This site asks an antibody to cover nonpolar side chains on helices while also satisfying glutamines, exposed backbone and a charged loop. The target is a globin domain-containing protein from Cytophagales, and the binder is an antibody Fv. All structures and binding outcomes here are computed, not measured.

Target sequence: MTFHQIQLIKGSYQLVAALPAEAVGQLFYDRLFTTAPEVRPLFSRTSVPEQSRKLLATLTYVITRLDQLDSVVADVEALARRHVRYGVQEHHYDAVGQALLWTLEQGLGKAWTPEVQAAWQACYTLLSGAMLDATQRPEHLPSHTPH

Starting design: VH: QVQLPESGPRLVKPSETLSLTCSVSGESISSTYNSWTWIRQHPGKGLEWIGNIFNGVITNYSPSLKTRLTISIDTSKNQFYLRLNSATAADTAVYYCAREGLEISSGFYIDYYTEVWGQGTTVTVSS VL: DIVMTQSPLSLPVTPGEPASISCRSSQSLLNPLRPNQLDWYLQKPGQSPQLLIYLASNRASGVPDRFSGSGSGTYFTLKISRVEAEDVGVYYCMQGNRAPLTFGQGTKVEIK

Backbone model:
């Protein structure tokens, strides 16, 4: 991802973060479950308002560290391994990505430019790719920490 | 109390760059969520949106102008700019700068609307 | 691009009488998070435009209550309950739902 793309994501996310978390999350989960109903069993029994707050908190955590992804590698690996234990597969990440980008488009409105869309697509591709790669490494290997 | 005076050359020769400055007073241009916008009005015609910049980074340009257009901000001078390369007579217009504010309407919706307008500056593109 | 079509384009009025201007969009302006991003502006002779109505129906600060906006989706109306001489000028609707932002052609309101 380019420095400009990181700035576009951070700038656009500030606009989304001004929206009520429950409204954004409700829109996201409604879209996701309508377009990919097979993912519904993968989500917790926690209420949609709580899931929505967790979604936005997780996005904020990742987005503030986009220029320092190495600092979150262990968290990304742990998240990916939990997803495998819950039966999450590659096509589920695609469904989540499509629903997320659609939700961002609704929330950003006129701030949803082709450049912003490309930046968010690149971000999601990078994140979902890193999560998939983490699940393909043997459990016994340490993370990549050079001496 | 926010004021948005436009400034720049009133006469621009064809093929030269049309450059305008909007000086923001009464508010910081680096305020989060604001959109800083350029709008023009051709002689005897209606309003045309040119483009804007959100949060100093997200630029949004009219498709008809995109290849010639740059909108930028200088936070140290509290100013934002319009540059339109390769000017033609068709760019003759009154140019307005404006501020669109972001507010949460009814506690749940973000509103963008053009609340504050500059006085406008006439730019003529002619030999 | 979302095309905004105003009607009428010219509206001669008598002071004290009501006036109505319509604005139609080529696409729905409904958004689950930002409903009806449709604004109305007045440009008085020799002046910059000023905001009258935002989100289809909310009066901007300092706008008299004789101005009202209504509508949803693709069809919107600005009404002036009793026109005053100071209300002359060109009225524009604008959609803020999606770039590029687009204005209607304008409605010139003038005294008969």
């Amino acid at each position: 991802m380019t420095f400009h793309q990181i700035q576009l994501i951070k700038g656009s996310y500030q606009l989304v973060a001004a929206l009520p978390a429950e409204a954004v999350g409700q829109l996201f989960y409604d879209r996701l479950f309508t377009t990919a109903p097979e993912v519904r069993p993968l989500f917790s029994r926690t209420s949609v308002p709580e899931q929505s707050r967790k979604l936005l908190a997780t996005l904020t955590y990742v987005i503030t560290r986009l220029d320092q992804l190495d600092s979150v590698v262990a968290d990304v690996e742990a998240l990916a391994r939990r997803h495998v234990r819950y039966g999450v597969q590659e096509h589920h990440y695609d469904a989540v990505g499509q629903a997320l980008l659609w939700t961002l488009e609704q929330g950003l409105g006129k701030a949803w430019t082709p450049e912003v869309q490309a930046a968010w697509q690149a971000c999601y591709t990078l994140l979902s790719g890193a999560m998939l790669d983490a699940t393909q490494r043997p459990e016994h290997l340490p993370s990549h920490t050079p001496h | 109390q926010v004021q948005l005076p436009e400034s720049g050359p009133r006469l621009v020769k064809p093929s030269e760059t049309l450059s305008l400055t909007c000086s923001v007073s009464g508010e910081s241009i680096s305020s989060t969520y604001n959109s800083w916008t350029w709008i023009r009005q051709h002689p005897g015609k209606g309003l045309e949106w040119i483009g804007n910049i959100f949060n100093g980074v997200i630029t949004n340009y009219s498709p008809s102008l995109k290849t010639r257009l740059t909108i930028s901000i200088d936070t140290s001078k509290n100013q934002f700019y319009l540059r339109l390369n390769s000017a033609t007579a068709a760019d003759t217009a009154v140019y307005y700068c404006a501020r669109e504010g972001l507010e949460i309407s009814s506690g749940f919706y973000i509103d963008y609307y053009t609340e504050v307008w500059g006085q406008g500056t006439t730019v003529t593109v002619s030999s | 691009d979302i095309v905004m079509t105003q009607s009428p384009l010219s509206l001669p009025v008598t002071p004290g009488e009501p006036a109505s201007i319509s604005c139609r969009s080529s696409q729905s302006l409904l958004n689950p998070l930002r409903p009806n991003q449709l604004d109305w502006y007045l440009q008085k002779p020799g002046q910059s435009p000023q905001l009258l109505i935002y989100l289809a129906s909310n009066r901007a600060s300092g706008v008299p209550d004789r101005f009202s906006g209504s509508g949803s989706g693709t069809y919107f109306t600005l009404k002036i309950s009793r026109v005053e001489a100071e209300d002359v000028g060109v009225y524009y609707c604008m959609q803020g739902n999606r770039a590029p932002l687009t204005f209607g052609q304008g409605t010139k309101v003038e005294i008969k």

Numbering runs sequentially along each chain, without an antibody scheme. Binder residues are marked heavy or light, and all others belong to the target.

At the start, heavy CDR2 spans the helix carrying Gln7 to Gln14 and the loop around Lys110. Heavy CDR3 meets Ala18 to Pro20, light CDR1 meets Leu27, Gln106 and Gly107, and both chains surround Lys110.

Trial 1, light Asn31Thr/Ala99Leu, is predicted to preserve affinity. Light Thr31 loses the asparagine's hydrogen bond to the Gln106 backbone, and light Leu99 loses a marginal contact with Lys110. New heavy CDR3 hydrogen bonds to the Gly107 and Leu108 backbones may compensate. The starting design stays.

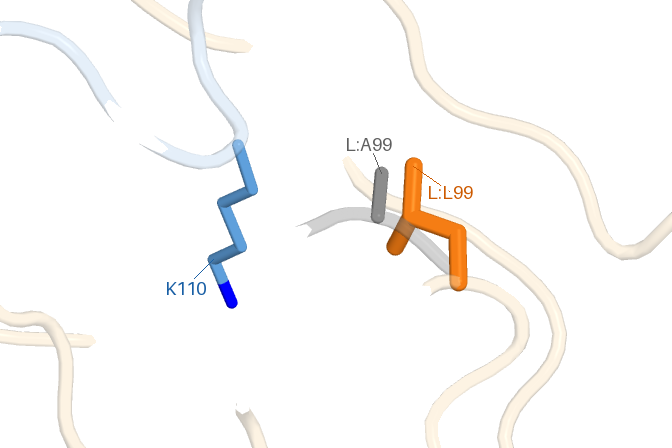
Light Ala99Leu is shown near Lys110, with the old side chain gray, the new one orange and the target blue. Throughout, dashed lines are the polar contacts of just the one model drawn; the discussion ignores those that don't recur across predictions.

If heavy Ile58Asn/light Leu101Asp is introduced, as in trial 2, binding is predicted to weaken greatly. Heavy Ile58 originally rests against Leu8, Ser12 and Val116, and light Leu101 against Lys110. Polar replacements plausibly spoil this packing, but the variant has no reliable modelled pose to check, and it is dropped.

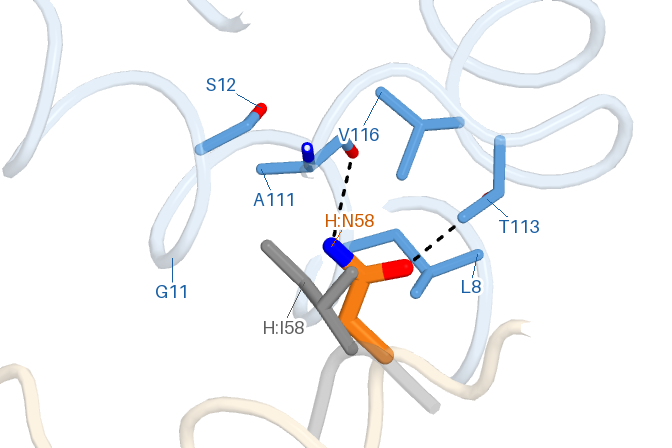
Heavy Ile58Asn is shown with Leu8, Ser12 and Val116.

For trial 3, heavy Ser106Lys, the computed outcome is positive for binding. Neither side chain holds a contact with the target, so any benefit appears indirect. Heavy Tyr109 gains Ala18 and Leu19, while heavy Ile110 releases Leu19. The lysine is carried forward.

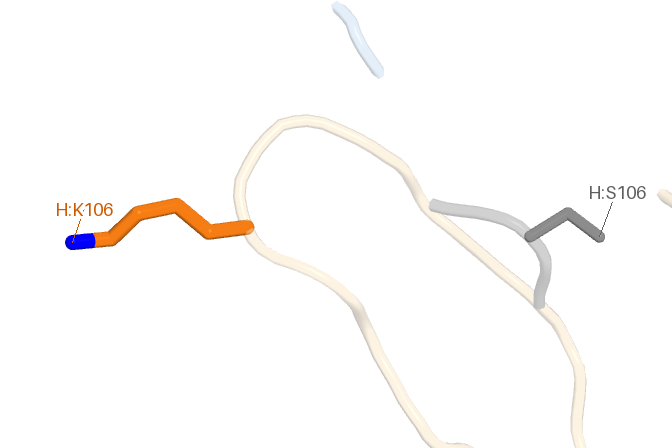
Heavy Ser106Lys is shown with the old binder laid onto the new pose and no target residue close enough to draw.

Trial 4, light Gly96Asn, is predicted to leave affinity about level with the best design so far. A glancing contact with Lys110 becomes a hydrogen bond, which may only repay the cost of taking these polar groups out of water. The glycine stays.

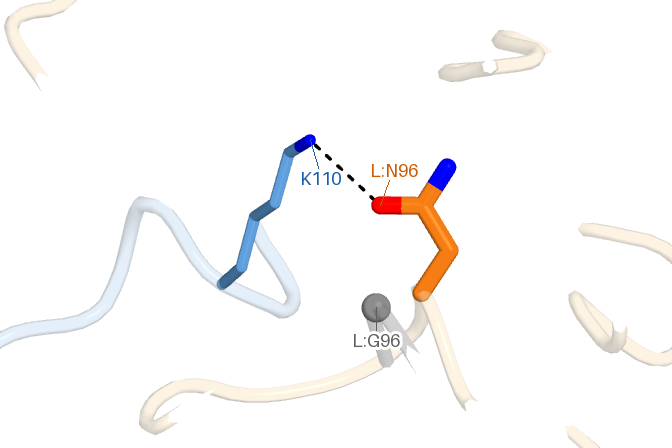
Light Gly96Asn is shown beside Lys110.

With heavy Asn55Lys/light Arg34Leu in trial 5, binding is expected to stay about the same. Heavy Lys55 keeps the hydrogen bond to Gln14 and trades one to the Gly11 backbone for packing along Gly11, Gln14 and Leu15. Light Leu34 likewise replaces a bond to the Gly107 backbone with packing. The exchanges seem to balance, and neither is kept.

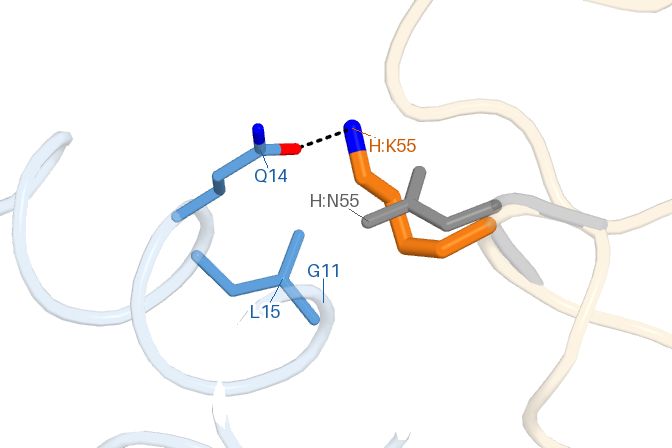
Heavy Asn55Lys is shown with Gly11, Gln14 and Leu15.

Trial 6, heavy Gly107Phe/light Leu33Thr, computes as negative for binding. Light Leu33 covers Ala23, Val24, Leu27, Gln106 and Gly107, whereas threonine retains only Gln106, adding a hydrogen bond. Heavy Phe107 merely grazes Pro20, as the glycine does, and Ala23. Its ring probably offers too little to replace the lost nonpolar contact, and the pair is dropped.

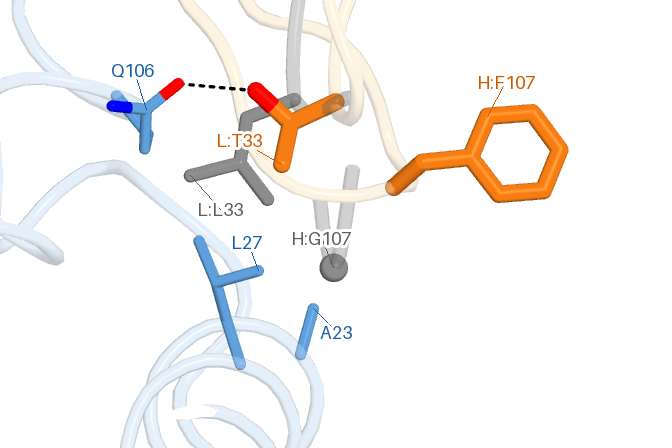
Heavy Gly107Phe/light Leu33Thr is shown with Ala23, Leu27 and Gln106, the old binder laid onto the new pose.

Trial 7, heavy Phe108Gly/light Leu33Ala, is predicted to enhance affinity. Heavy position 108 gives up Pro20 and now skims Leu19, Ala23, Val24, Leu27 and Gly107, while light Ala33 keeps only Leu27 and Gln106. Heavy Ile104 gains Leu19, heavy Ile110 gains Leu15, and heavy Tyr109 moves to Gly107. Removing two bulky side chains may let heavy CDR3 settle onto surface that light CDR1 had occupied. Both are kept, though their shares cannot be separated.

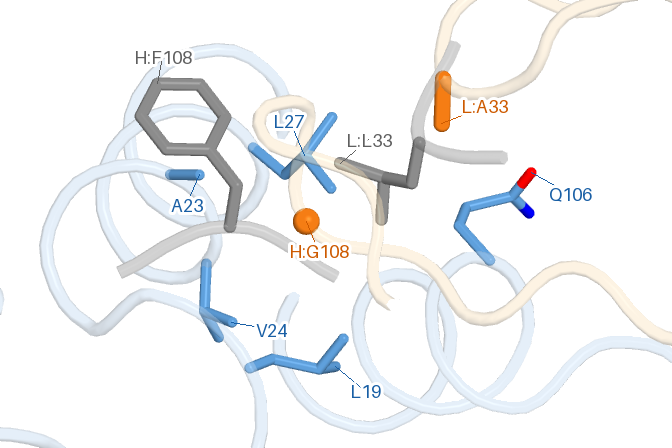
Heavy Phe108Gly/light Leu33Ala is shown with Leu19, Ala23, Val24, Leu27 and Gln106, the old binder laid onto the new pose.

If heavy Gly107Thr/Ile110Leu is added, as in trial 8, binding is expected to improve. Heavy Thr107 brushes Ala23 and Leu27 as the glycine does. Heavy Leu110 retains Leu15, Leu19 and a backbone-to-backbone hydrogen bond with target Gly107. Nearby, Lys110 loses its salt bridge to heavy Glu100 and gains a bond to the heavy Tyr112 backbone. These contacts do not clearly explain the gain. Both mutations carry forward.

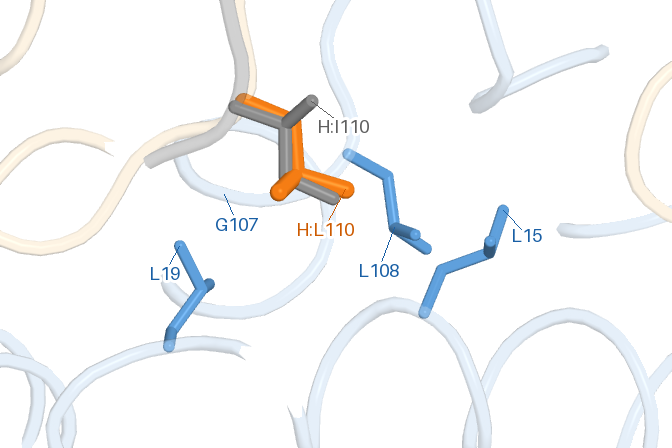
Heavy Ile110Leu is shown with target Leu15, Leu19, Gly107 and Leu108.

For trial 9, heavy Phe54Leu/Val57Ile, the computed effect on binding is negative. Heavy Leu54 keeps Ala111 but exchanges Lys110 for Leu15, and heavy Ile57 reaches His4 as well as Gln7. An aromatic face suits a lysine's long chain and charge, so losing the ring is a plausible cause. Neither is kept.

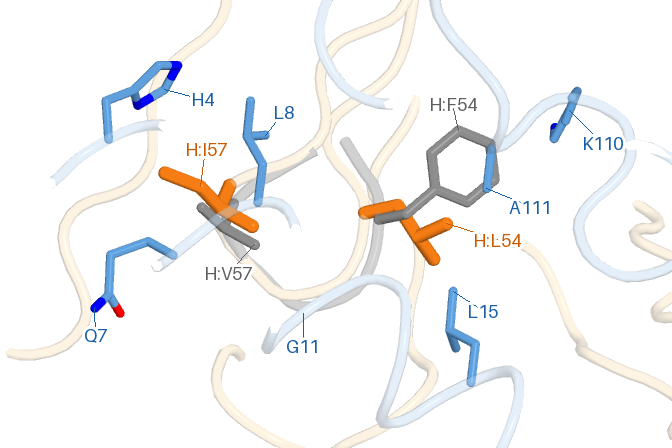
Heavy Phe54Leu/Val57Ile is shown with His4, Gln7, Leu15, Lys110 and Ala111.

Trial 10, heavy Phe54Leu/light Leu101Ala, is predicted to lower affinity. Heavy Leu54 again leaves Lys110 for Leu15, and shortening light Leu101 removes another Lys110 contact. The repeat strengthens the case for heavy Phe54 without isolating it. The best design so far stands.

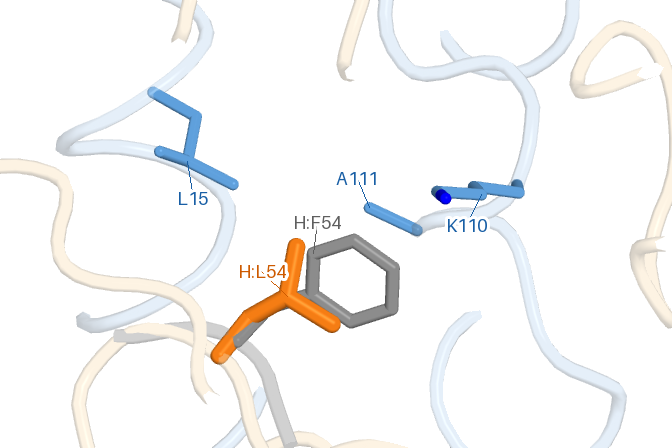
Heavy Phe54Leu is shown among Leu15, Lys110 and Ala111.

With heavy Tyr33Leu/light Leu101Tyr in trial 11, modelled binding improves. The partners are unchanged: Leu15 and Ala18 for heavy position 33, and Lys110 for light position 101. Leucine may fit the small aliphatic patch better, or tyrosine may give the lysine a broader face to lie against. Both are adopted.

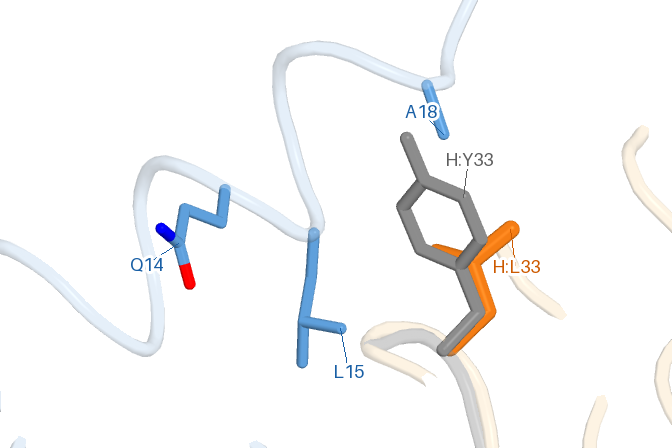
Heavy Tyr33Leu is shown with Gln14, Leu15 and Ala18.

Computed against the best design so far, trial 12, heavy Tyr109Ile, is negative for binding. Isoleucine keeps the contact with Gly107 and adds Gln106, but hydrogen bonds from heavy Asn55 to Gln14 and heavy Tyr112 to Lys110 disappear. The flat ring may seat the loop better than a branched side chain does, and the tyrosine stays.

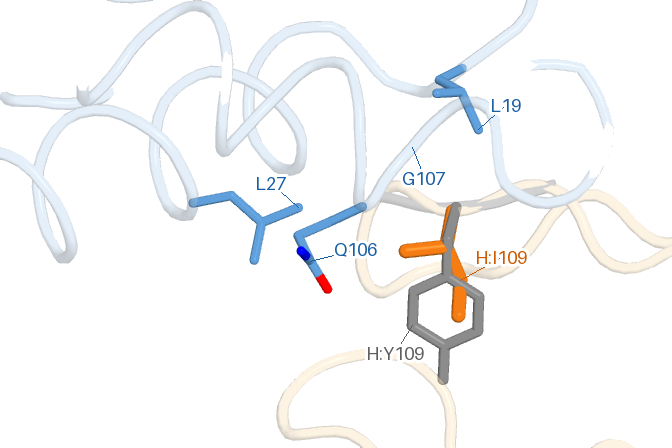
Heavy Tyr109Ile is shown with Leu19, Leu27, Gln106 and Gly107.

Trial 13, heavy Leu33Met/Gly101Arg, is predicted to reduce affinity. Methionine loses the leucine's hold on Leu15 and Ala18, and arginine, like the glycine it replaces, finds no lasting partner on the target. Lost packing or the arginine's added bulk could be responsible. Both are dropped.

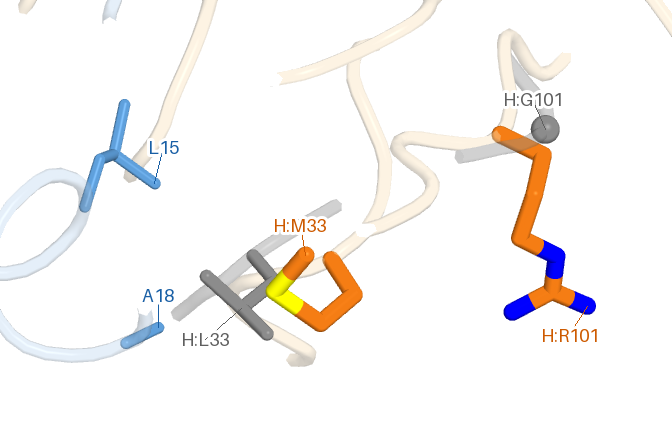
Heavy Leu33Met/Gly101Arg is shown with Leu15 and Ala18.

If heavy Val57Lys/Tyr112Val is introduced, as in trial 14, predicted binding weakens sharply. Beforehand, heavy Val57 lies against Gln7 and the heavy Tyr112 backbone bonds to Lys110. Added charge or a reshaped loop might disturb these contacts, but the new pose is too uncertain to tell. The pair is set aside.

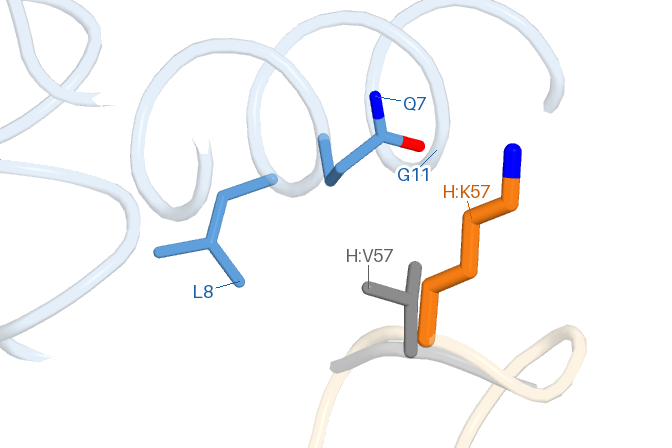
Heavy Val57Lys is shown with Gln7, Leu8 and Gly11.

For trial 15, heavy Tyr109Asn/light Tyr101Phe, the computed outcome is strongly negative for binding. Heavy Asn109 loses Gly107 and heavy Leu33 slips off Leu15, while light Phe101 still lies against Lys110. Together with trial 12, this points to the loss of heavy Tyr109, although the light chain's missing hydroxyl may contribute. Neither is kept.

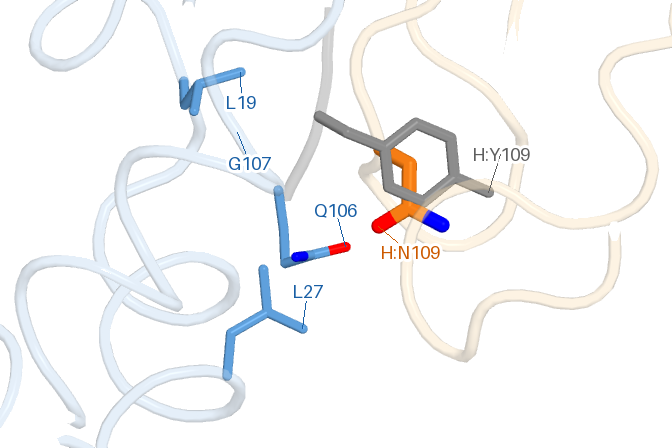
Heavy Tyr109Asn is shown with Leu19, Leu27, Gln106 and Gly107.

The best design overall comes from trial 11 and carries heavy Tyr33Leu/Ser106Lys/Gly107Thr/Phe108Gly/Ile110Leu with light Leu33Ala/Leu101Tyr. Its interface is modelled with confidence, and its predicted binding is far better than the start's.

Final design: VH: QVQLPESGPRLVKPSETLSLTCSVSGESISSTLNSWTWIRQHPGKGLEWIGNIFNGVITNYSPSLKTRLTISIDTSKNQFYLRLNSATAADTAVYYCAREGLEISKTGYLDYYTEVWGQGTTVTVSS VL: DIVMTQSPLSLPVTPGEPASISCRSSQSLLNPARPNQLDWYLQKPGQSPQLLIYLASNRASGVPDRFSGSGSGTYFTLKISRVEAEDVGVYYCMQGNRAPYTFGQGTKVEIK

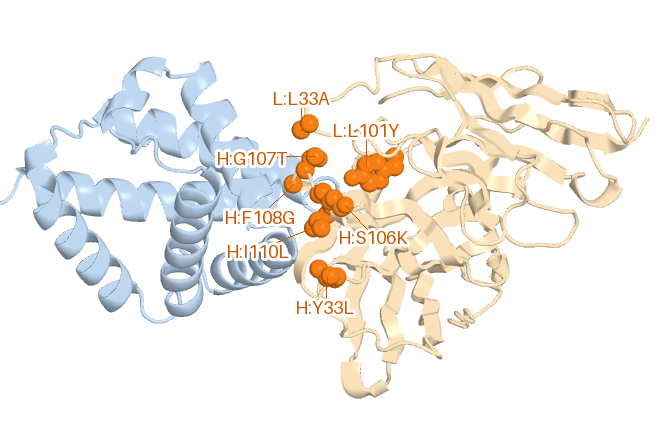
The final complex is shown with the target pale blue, the binder pale orange and side chains that differ from the start as orange spheres.

The predictions favor aliphatic side chains over Leu15, Ala18 and Leu19, supplied by heavy Leu33, heavy Ile104 and heavy Leu110. They favor aromatic rings around the opposite loop, with heavy Tyr109 on Gly107, and heavy Phe54 and light Tyr101 on Lys110. Small residues at heavy 108 and light 33 do well together, apparently by making room for heavy CDR3, and heavy Lys106 helps without a steady contact. Nonpolar heavy Val57 and heavy Ile58 are best retained, while heavy Asn55, heavy Asn60 and light Arg34 supply hydrogen bonds to the target backbone.

The predictions argue against removing those rings or putting polar side chains at heavy 57 and 58, though most of that evidence comes from paired mutations. They also give little reason to chase individual polar bonds to Lys110: an added hydrogen bond leaves computed binding level, and the best design does without the heavy Glu100 salt bridge.